# Side-chain swaps in a minibinder against aldoketomutase

The target is a bacterial aldoketomutase.

Target sequence: MDRLKFKFVHNNFNVLELGRSMYFYEEALGLKEIRRITAEDGSFILVYLGDGESPFELELTWLRDRKEPYNLGDNEFHLAFAVKDFEAARAKHREMGCIVYENEKMGIYFIADPDGYWLEILPMLPLKK

Starting binder sequence: MTEEERRERIKALFWRIIFLLDKIRKGNLEASFSFGEEAIELPVVDESFKEYVEVIFELKEKLGELSGEELEKIEKILEEALERLEKILQ

Backbone model:
């Protein structure tokens, strides 16, 4: 029944500083601002980042009155990204100093954004038979 | 190193600067920073942090317009800036 079919549309991270997160996501993951929503009274800004190909977006929420770091709980959530040149990505993420965990046996690693959200990096599957 | 590889390194160094400035301001360390001796020096506090990030974004967007020689100069300036920031955190 198509009327009740759901689609993935976005994931949200609340961030303390919008500029540093936008810089991080553009440089670490190639995600760029698609659009934003700004409250007329300045109380919040929502920035939507995209990879230029996927319809799925990353929403960054900034709240003017939030000054304390967010408590991420056990931080057992993560968002995953595949990359074509896995070794080049790893080298850049090492130079950025954002790698927080590596699992060579599984062929993956994690980076953390400036608010501590974990992002999984894995190789893109080759297109072949 | 190709020019593209140097631009990617410069962008990673910019992030290292953002990260260290953020660590300094969160630690309430009394410190000031500039990108070089001729640049305006600002205290490392919440308001100036936003200014640093905005300037870094503008500089990043201009890297494609720079010669290889200009990129080498910027890389050296950033490496020296990182050394100064690391000393503040010691």
């Amino acid at each position: 029944m198509d009327r009740l079919k759901f689609k993935f549309v976005h994931n949200n991270f609340n961030v303390l500083e919008l500029g540093r997160s936008m810089y991080f996501y553009e440089e670490a993951l190639g995600l760029k601002e698609i659009r934003r929503i700004t409250a007329e009274d300045g109380s919040f800004i929502l920035v939507y980042l995209g990879d230029g190909e996927s319809p799925f977006e990353l929403e960054l929420t900034w709240l003017r009155d939030r000054k304390e770091p967010y408590n991420l709980g056990d931080n057992e959530f993560h968002l995953a990204f595949a990359v074509k040149d896995f070794e080049a990505a790893r080298a850049k993420h090492r130079e950025m100093g954002c790698i927080v965990y590596e699992n060579e046996k599984m062929g993956i690693y994690f980076i953390a954004d400036p608010d501590g959200y974990w992002l999984e990096i894995l190789p893109m599957l080759p297109l072949k038979k | 190193m190709t020019e593209e590889e140097r631009r990617e390194r410069i962008k990673a160094l910019f992030w290292r600067i953002i990260f260290l400035l953020d660590k300094i301001r969160k630690g309430n360390l009394e410190a000031s920073f500039s990108f070089g001796e001729e640049a305006i020096e600002l205290p490392v506090v919440d308001e100036s942090f936003k200014e640093y990030v905005e300037v870094i974004f503008e500089l990043k967007e201009k890297l494609g317009e720079l010669s290889g020689e200009e990129l080498e100069k910027i890389e050296k300036i950033l490496e020296e800036a990182l050394e100064r920031l690391e000393k503040i955190l010691q």

All structures and outcomes described here are computed predictions, and none has been checked by experiment.

## 1. Binder positions 14 and 60

The first candidate combined Phe14 to Arg with Lys60 to Tyr, and predicted binding was much weaker. In the starting design, both residues lay against the target's Tyr23, and Lys60, on the binder's second helix, formed salt bridges with the target's Glu26 and Glu27. The candidate could not be placed reliably on the target, and this pair alone could not separate the two effects.

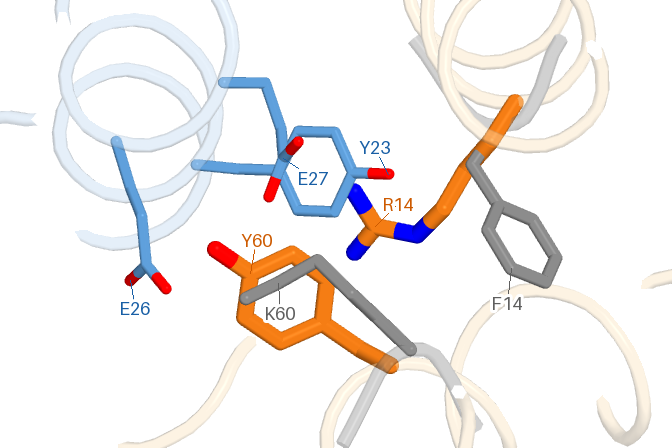
Phe14 to Arg and Lys60 to Tyr, overlaid on the earlier pose near Tyr23, Glu26 and Glu27, with old side chains gray, new ones orange and target residues blue. Throughout, dashed lines are the polar contacts of just the one model drawn; a bond that most other predictions lack is treated as absent in the text.

## 2. Binder position 11

Lys11 to Arg, in the first helix, was predicted to weaken binding. Arginine kept the hydrogen bond to the target's Tyr23 and the packing against Glu27, and added a salt bridge with Glu27. However, the binder's Glu8 lost its bridge to the target's Lys92, so the bulkier group may have traded one ion pair for another at a net cost.

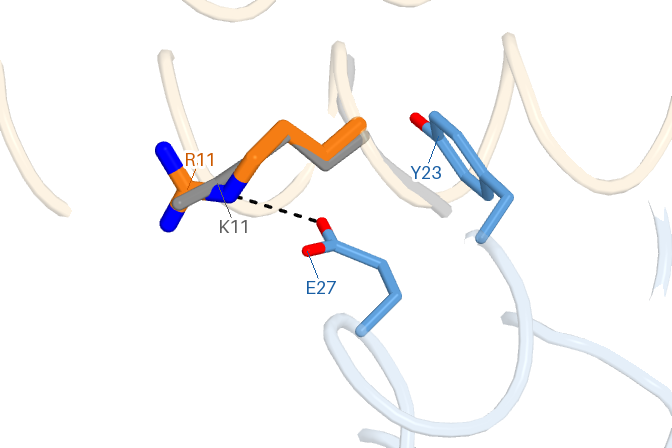
Lys11 to Arg beside the target's Tyr23 and Glu27.

## 3. Binder position 14

Phe14 to Gly left predicted binding essentially unchanged. Glycine only grazed the target's Tyr23, while the binder's Trp15 gained a hydrogen bond to the backbone of the target's Met96 and some packing elsewhere lapsed. The ring at position 14 therefore seemed dispensable, but the starting design remained the running best.

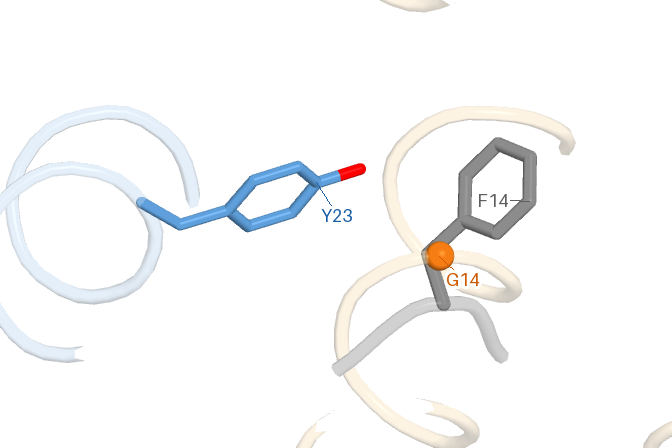
Phe14 to Gly beside the target's Tyr23.

## 4. Binder positions 14 and 56

Phe14 to Met together with Ile56 to Asn gave a predicted loss. Methionine scarcely reached the target's Tyr23, and the binder's Lys11 lost its hydrogen bond to that residue. Asn56, in the second helix, still touched Tyr23, though a polar amide is generally a poorer partner for a ring face than isoleucine. Neither swap was tried alone.

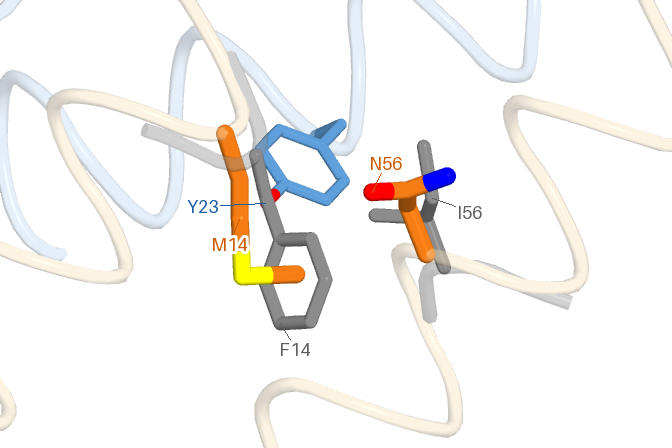
Phe14 to Met and Ile56 to Asn around the target's Tyr23.

## 5. Binder positions 9 and 49

With Arg9 to Met and Phe49 to Leu, predicted binding was sharply reduced, and no dependable pose emerged. Arg9 had formed a salt bridge with the target's Glu95, and Phe49 had rested against the target's Arg20. Losing either the charge or the flat aromatic surface could have been responsible.

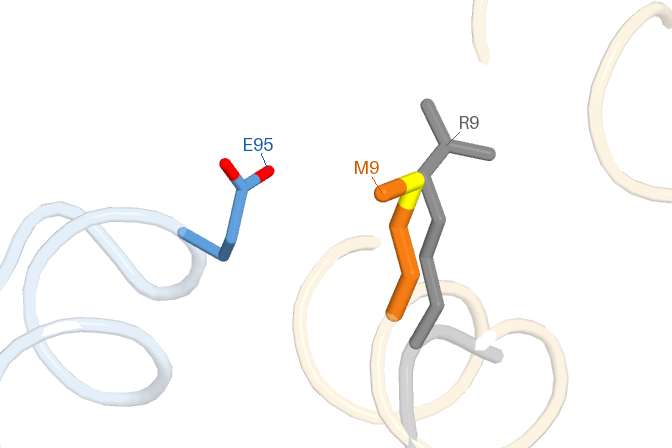
Arg9 to Met near the target's Glu95.

## 6. Binder position 60

Lys60 to Tyr on its own was predicted to destabilize the complex severely, leaving its arrangement uncertain. A neutral ring cannot replace lysine's salt bridges with the target's Glu26 and Glu27, which suggested that this acidic patch needs a positive partner. This swap alone could account for the first candidate's result.

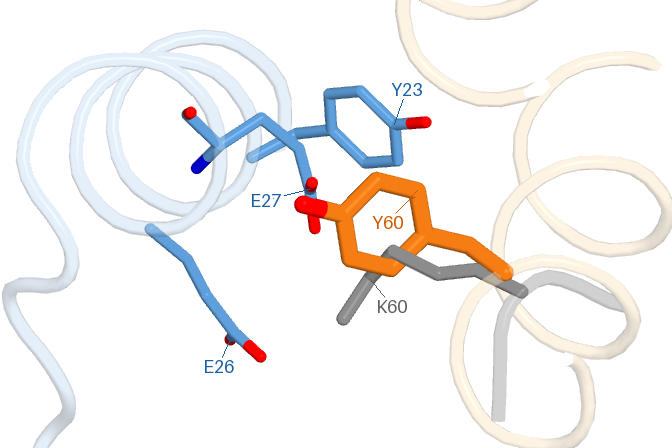
Lys60 to Tyr, overlaid on the earlier pose near the target's Tyr23, Glu26 and Glu27.

## 7. Binder positions 11 and 25

Pairing Lys11 to Arg with Arg25 to Asn produced a large predicted loss, with no well-defined binding mode. Arg25, in the first helix, had formed a salt bridge with Glu17 in a target loop. Because Arg11 alone had cost less, the short, neutral asparagine probably added to the damage by giving up that bridge.

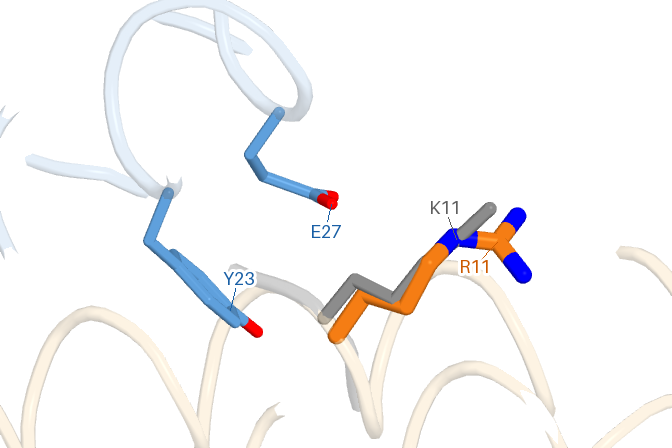
Lys11 to Arg beside the target's Tyr23 and Glu27.

## 8. Binder positions 15 and 48

For Trp15 to Tyr with Ser48 to Thr, predicted binding was improved. Like tryptophan, Tyr15 nestled against the target's Tyr23, Phe24, Met96 and Pro114, but it no longer packed against Arg20. Position 48, in the second helix, made no lasting target contact with either side chain. The smaller ring may have fitted this largely nonpolar patch more comfortably, although the swaps were never separated. Both were carried forward in the new running best.

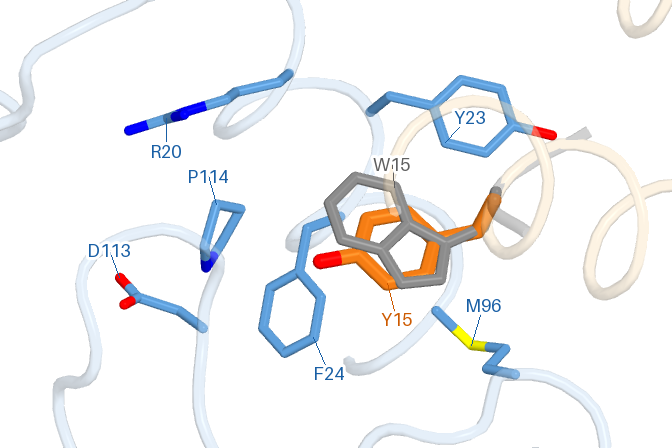
Trp15 to Tyr among the target's Arg20, Tyr23, Phe24, Met96, Asp113 and Pro114.

## 9. Binder position 38

Glu38 to Asn was predicted to weaken binding greatly relative to the running best. This loop residue had no persistent contact with the target before or after the swap, so the contacts did not explain the result.

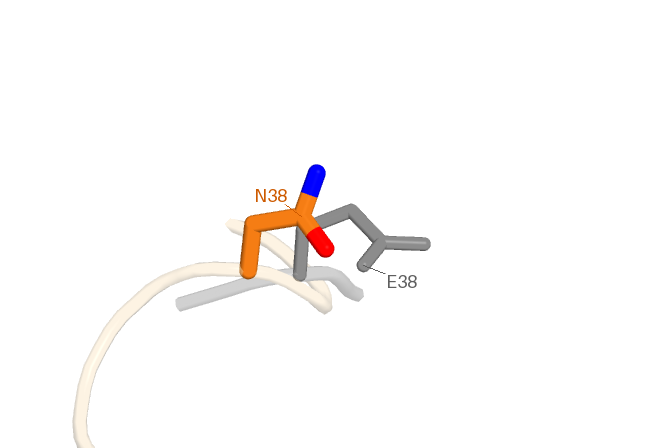
Glu38 to Asn, with no target residue near enough to show.

## 10. Binder position 57

A large predicted loss followed Phe57 to Leu, in the second helix. Phenylalanine had spanned the target's Met22 and Tyr23, whereas leucine packed only against Tyr23. The binder's Asp22 also stopped packing against the target's Arg20. Hydrophobicity alone seemed insufficient here without the reach of the ring.

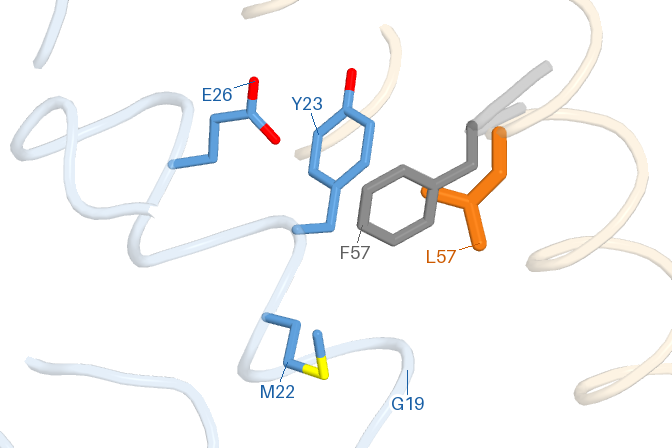
Phe57 to Leu near the target's Gly19, Met22, Tyr23 and Glu26.

## 11. Binder positions 49 and 65

Predicted binding was far weaker with Phe49 to Tyr and Glu65 to Lys. Tyr49 formed a hydrogen bond to the target's Glu17, but the binder's Phe14 and Ile18 both lost their packing on the target's Tyr23. Position 65 stayed clear of the target. The new bond may have shifted the binder unfavorably, though the charge reversal could also have contributed.

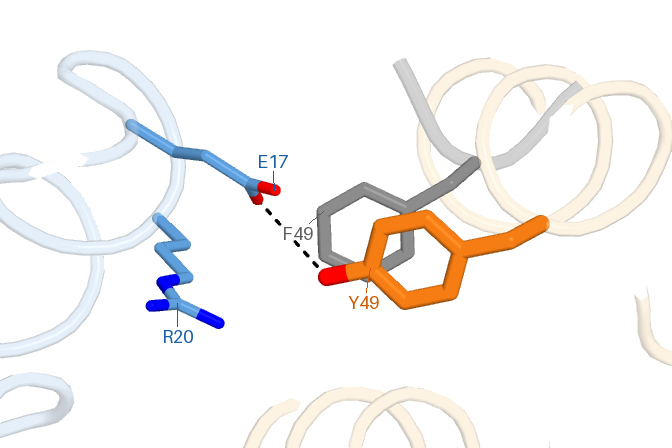
Phe49 to Tyr near the target's Glu17 and Arg20.

## 12. Binder position 19

Phe19 to Leu, in the binder's first helix, was predicted to strengthen binding. Neither side chain touched the target consistently, but the binder's Ile18 gained packing against the target's Arg20, and Phe49 against Glu17. The effect was presumably indirect, with the smaller residue letting the helices settle differently. Leu19 joined Tyr15 and Thr48 in the running best.

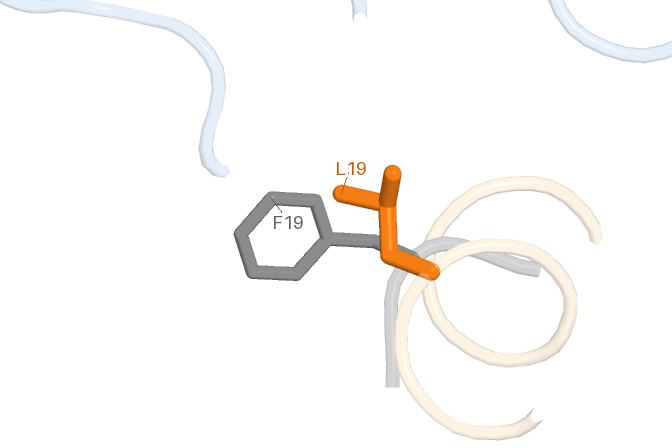
Phe19 to Leu, with no target residue within drawing range.

## 13. Binder position 57

When Phe57 to Leu was made in this running best, predicted binding was reduced. Leucine again kept the target's Tyr23 and lost Met22, while the binder's Ile18 and Asp22 ceased to pack on Arg20. The penalty was smaller than before, but both backgrounds pointed to a need for the larger side chain.

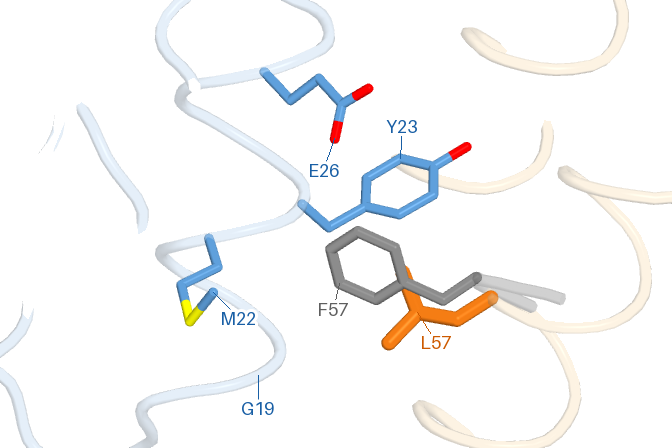
Phe57 to Leu beside the target's Gly19, Met22, Tyr23 and Glu26.

## 14. Binder positions 38 and 49

Glu38 to Asn combined with Phe49 to Tyr was predicted to destabilize the complex. Asn38 remained away from the target, and Tyr49 packed against the target's Glu17 as phenylalanine had, this time without a hydrogen bond. The binder's Asp22 and Arg25 lost their packing on the target's Arg20 and Glu17, respectively. The loss was milder than in the earlier candidates carrying either swap and could not be assigned to one of them.

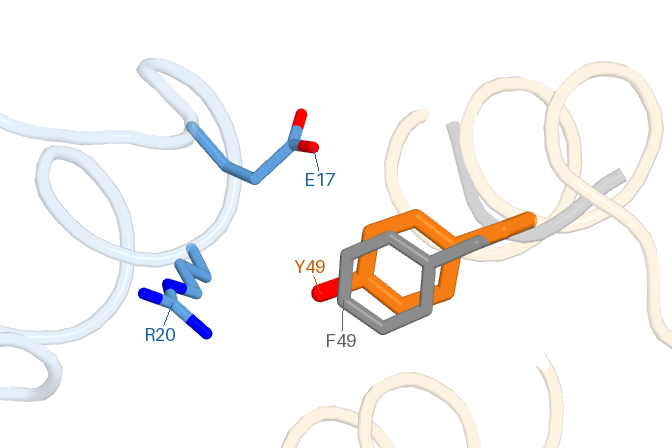
Phe49 to Tyr beside the target's Glu17 and Arg20.

## 15. Binder position 53

Val53 to Asn brought a steep predicted loss and left no trustworthy pose. Valine, in the second helix, had sat against the target's Gly19, where the lack of a side chain lets a partner approach the backbone closely. Burying a polar amide there without suitable hydrogen bonds would probably be costly.

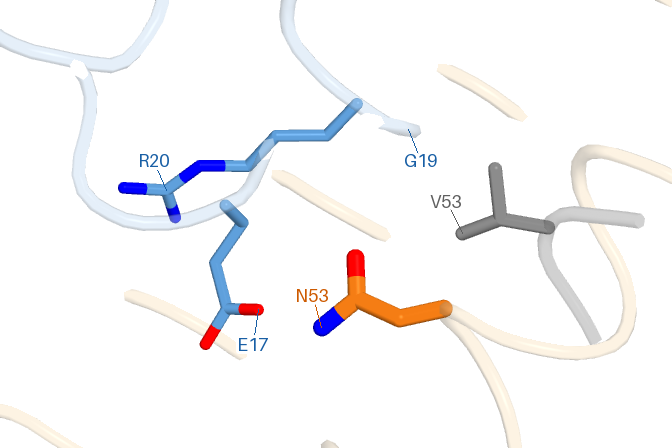
Val53 to Asn near the target's Glu17, Gly19 and Arg20.

## 16. Binder position 18

Predicted binding was weaker with Ile18 to Leu. Isoleucine had touched both Arg20 and Tyr23 of the target, but leucine kept only Arg20, and the binder's Arg9 lost its salt bridge with the target's Glu95. Since the two side chains are isomers, the position of the branch probably mattered.

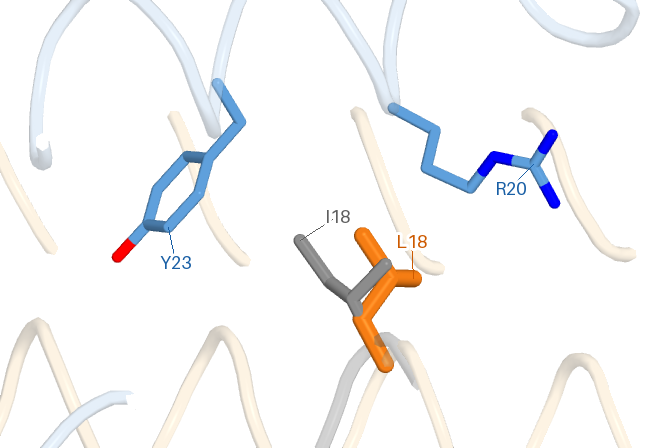
Ile18 to Leu near the target's Arg20 and Tyr23.

## The best design

The best design was candidate 12, carrying Trp15 to Tyr, Phe19 to Leu and Ser48 to Thr. Its interface was modelled with confidence, and its predicted binding was much stronger than that of the starting design.

Final binder sequence: MTEEERRERIKALFYRIILLLDKIRKGNLEASFSFGEEAIELPVVDETFKEYVEVIFELKEKLGELSGEELEKIEKILEEALERLEKILQ

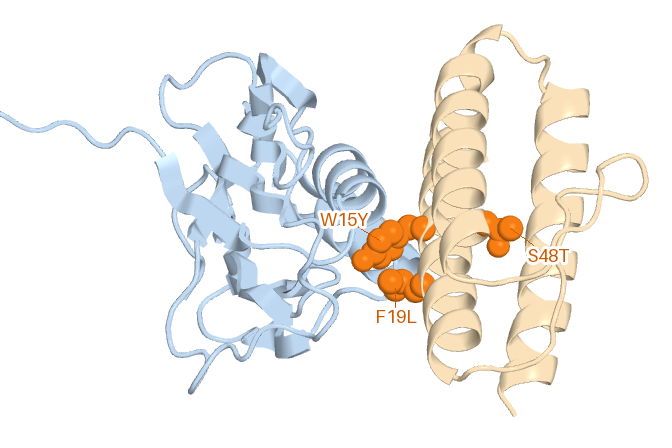
The final complex, with the target pale blue, the binder pale orange and the changed side chains as orange spheres.

## What the target wants

The predictions favored a nonpolar core around the target's Tyr23. On the binder, this meant an aromatic at position 15 facing Tyr23, Phe24 and Met96, isoleucine at 18, a compact hydrophobic residue at 53 against Gly19, and phenylalanine at 57 to reach Met22. Ile56 and Phe49 were best retained, though each was changed only alongside another swap, whereas Phe14 was expendable.

Around this core, the predictions favored complementary charges, most clearly the binder's Lys60 against the target's Glu26 and Glu27. The binder's Arg25, Arg9, Glu8 and Asp22 paired with the target's Glu17, Glu95, Lys92 and Arg20, respectively, and lysine was preferred to arginine at binder position 11. Away from the interface, binder Leu19 and Glu38 were favored.

The changes to avoid were polar amides in the core, leucine at 18 or 57, and removal of the positive charges that face the target's glutamates. An added salt bridge or hydrogen bond was no guarantee of a predicted gain when other contacts were lost with it.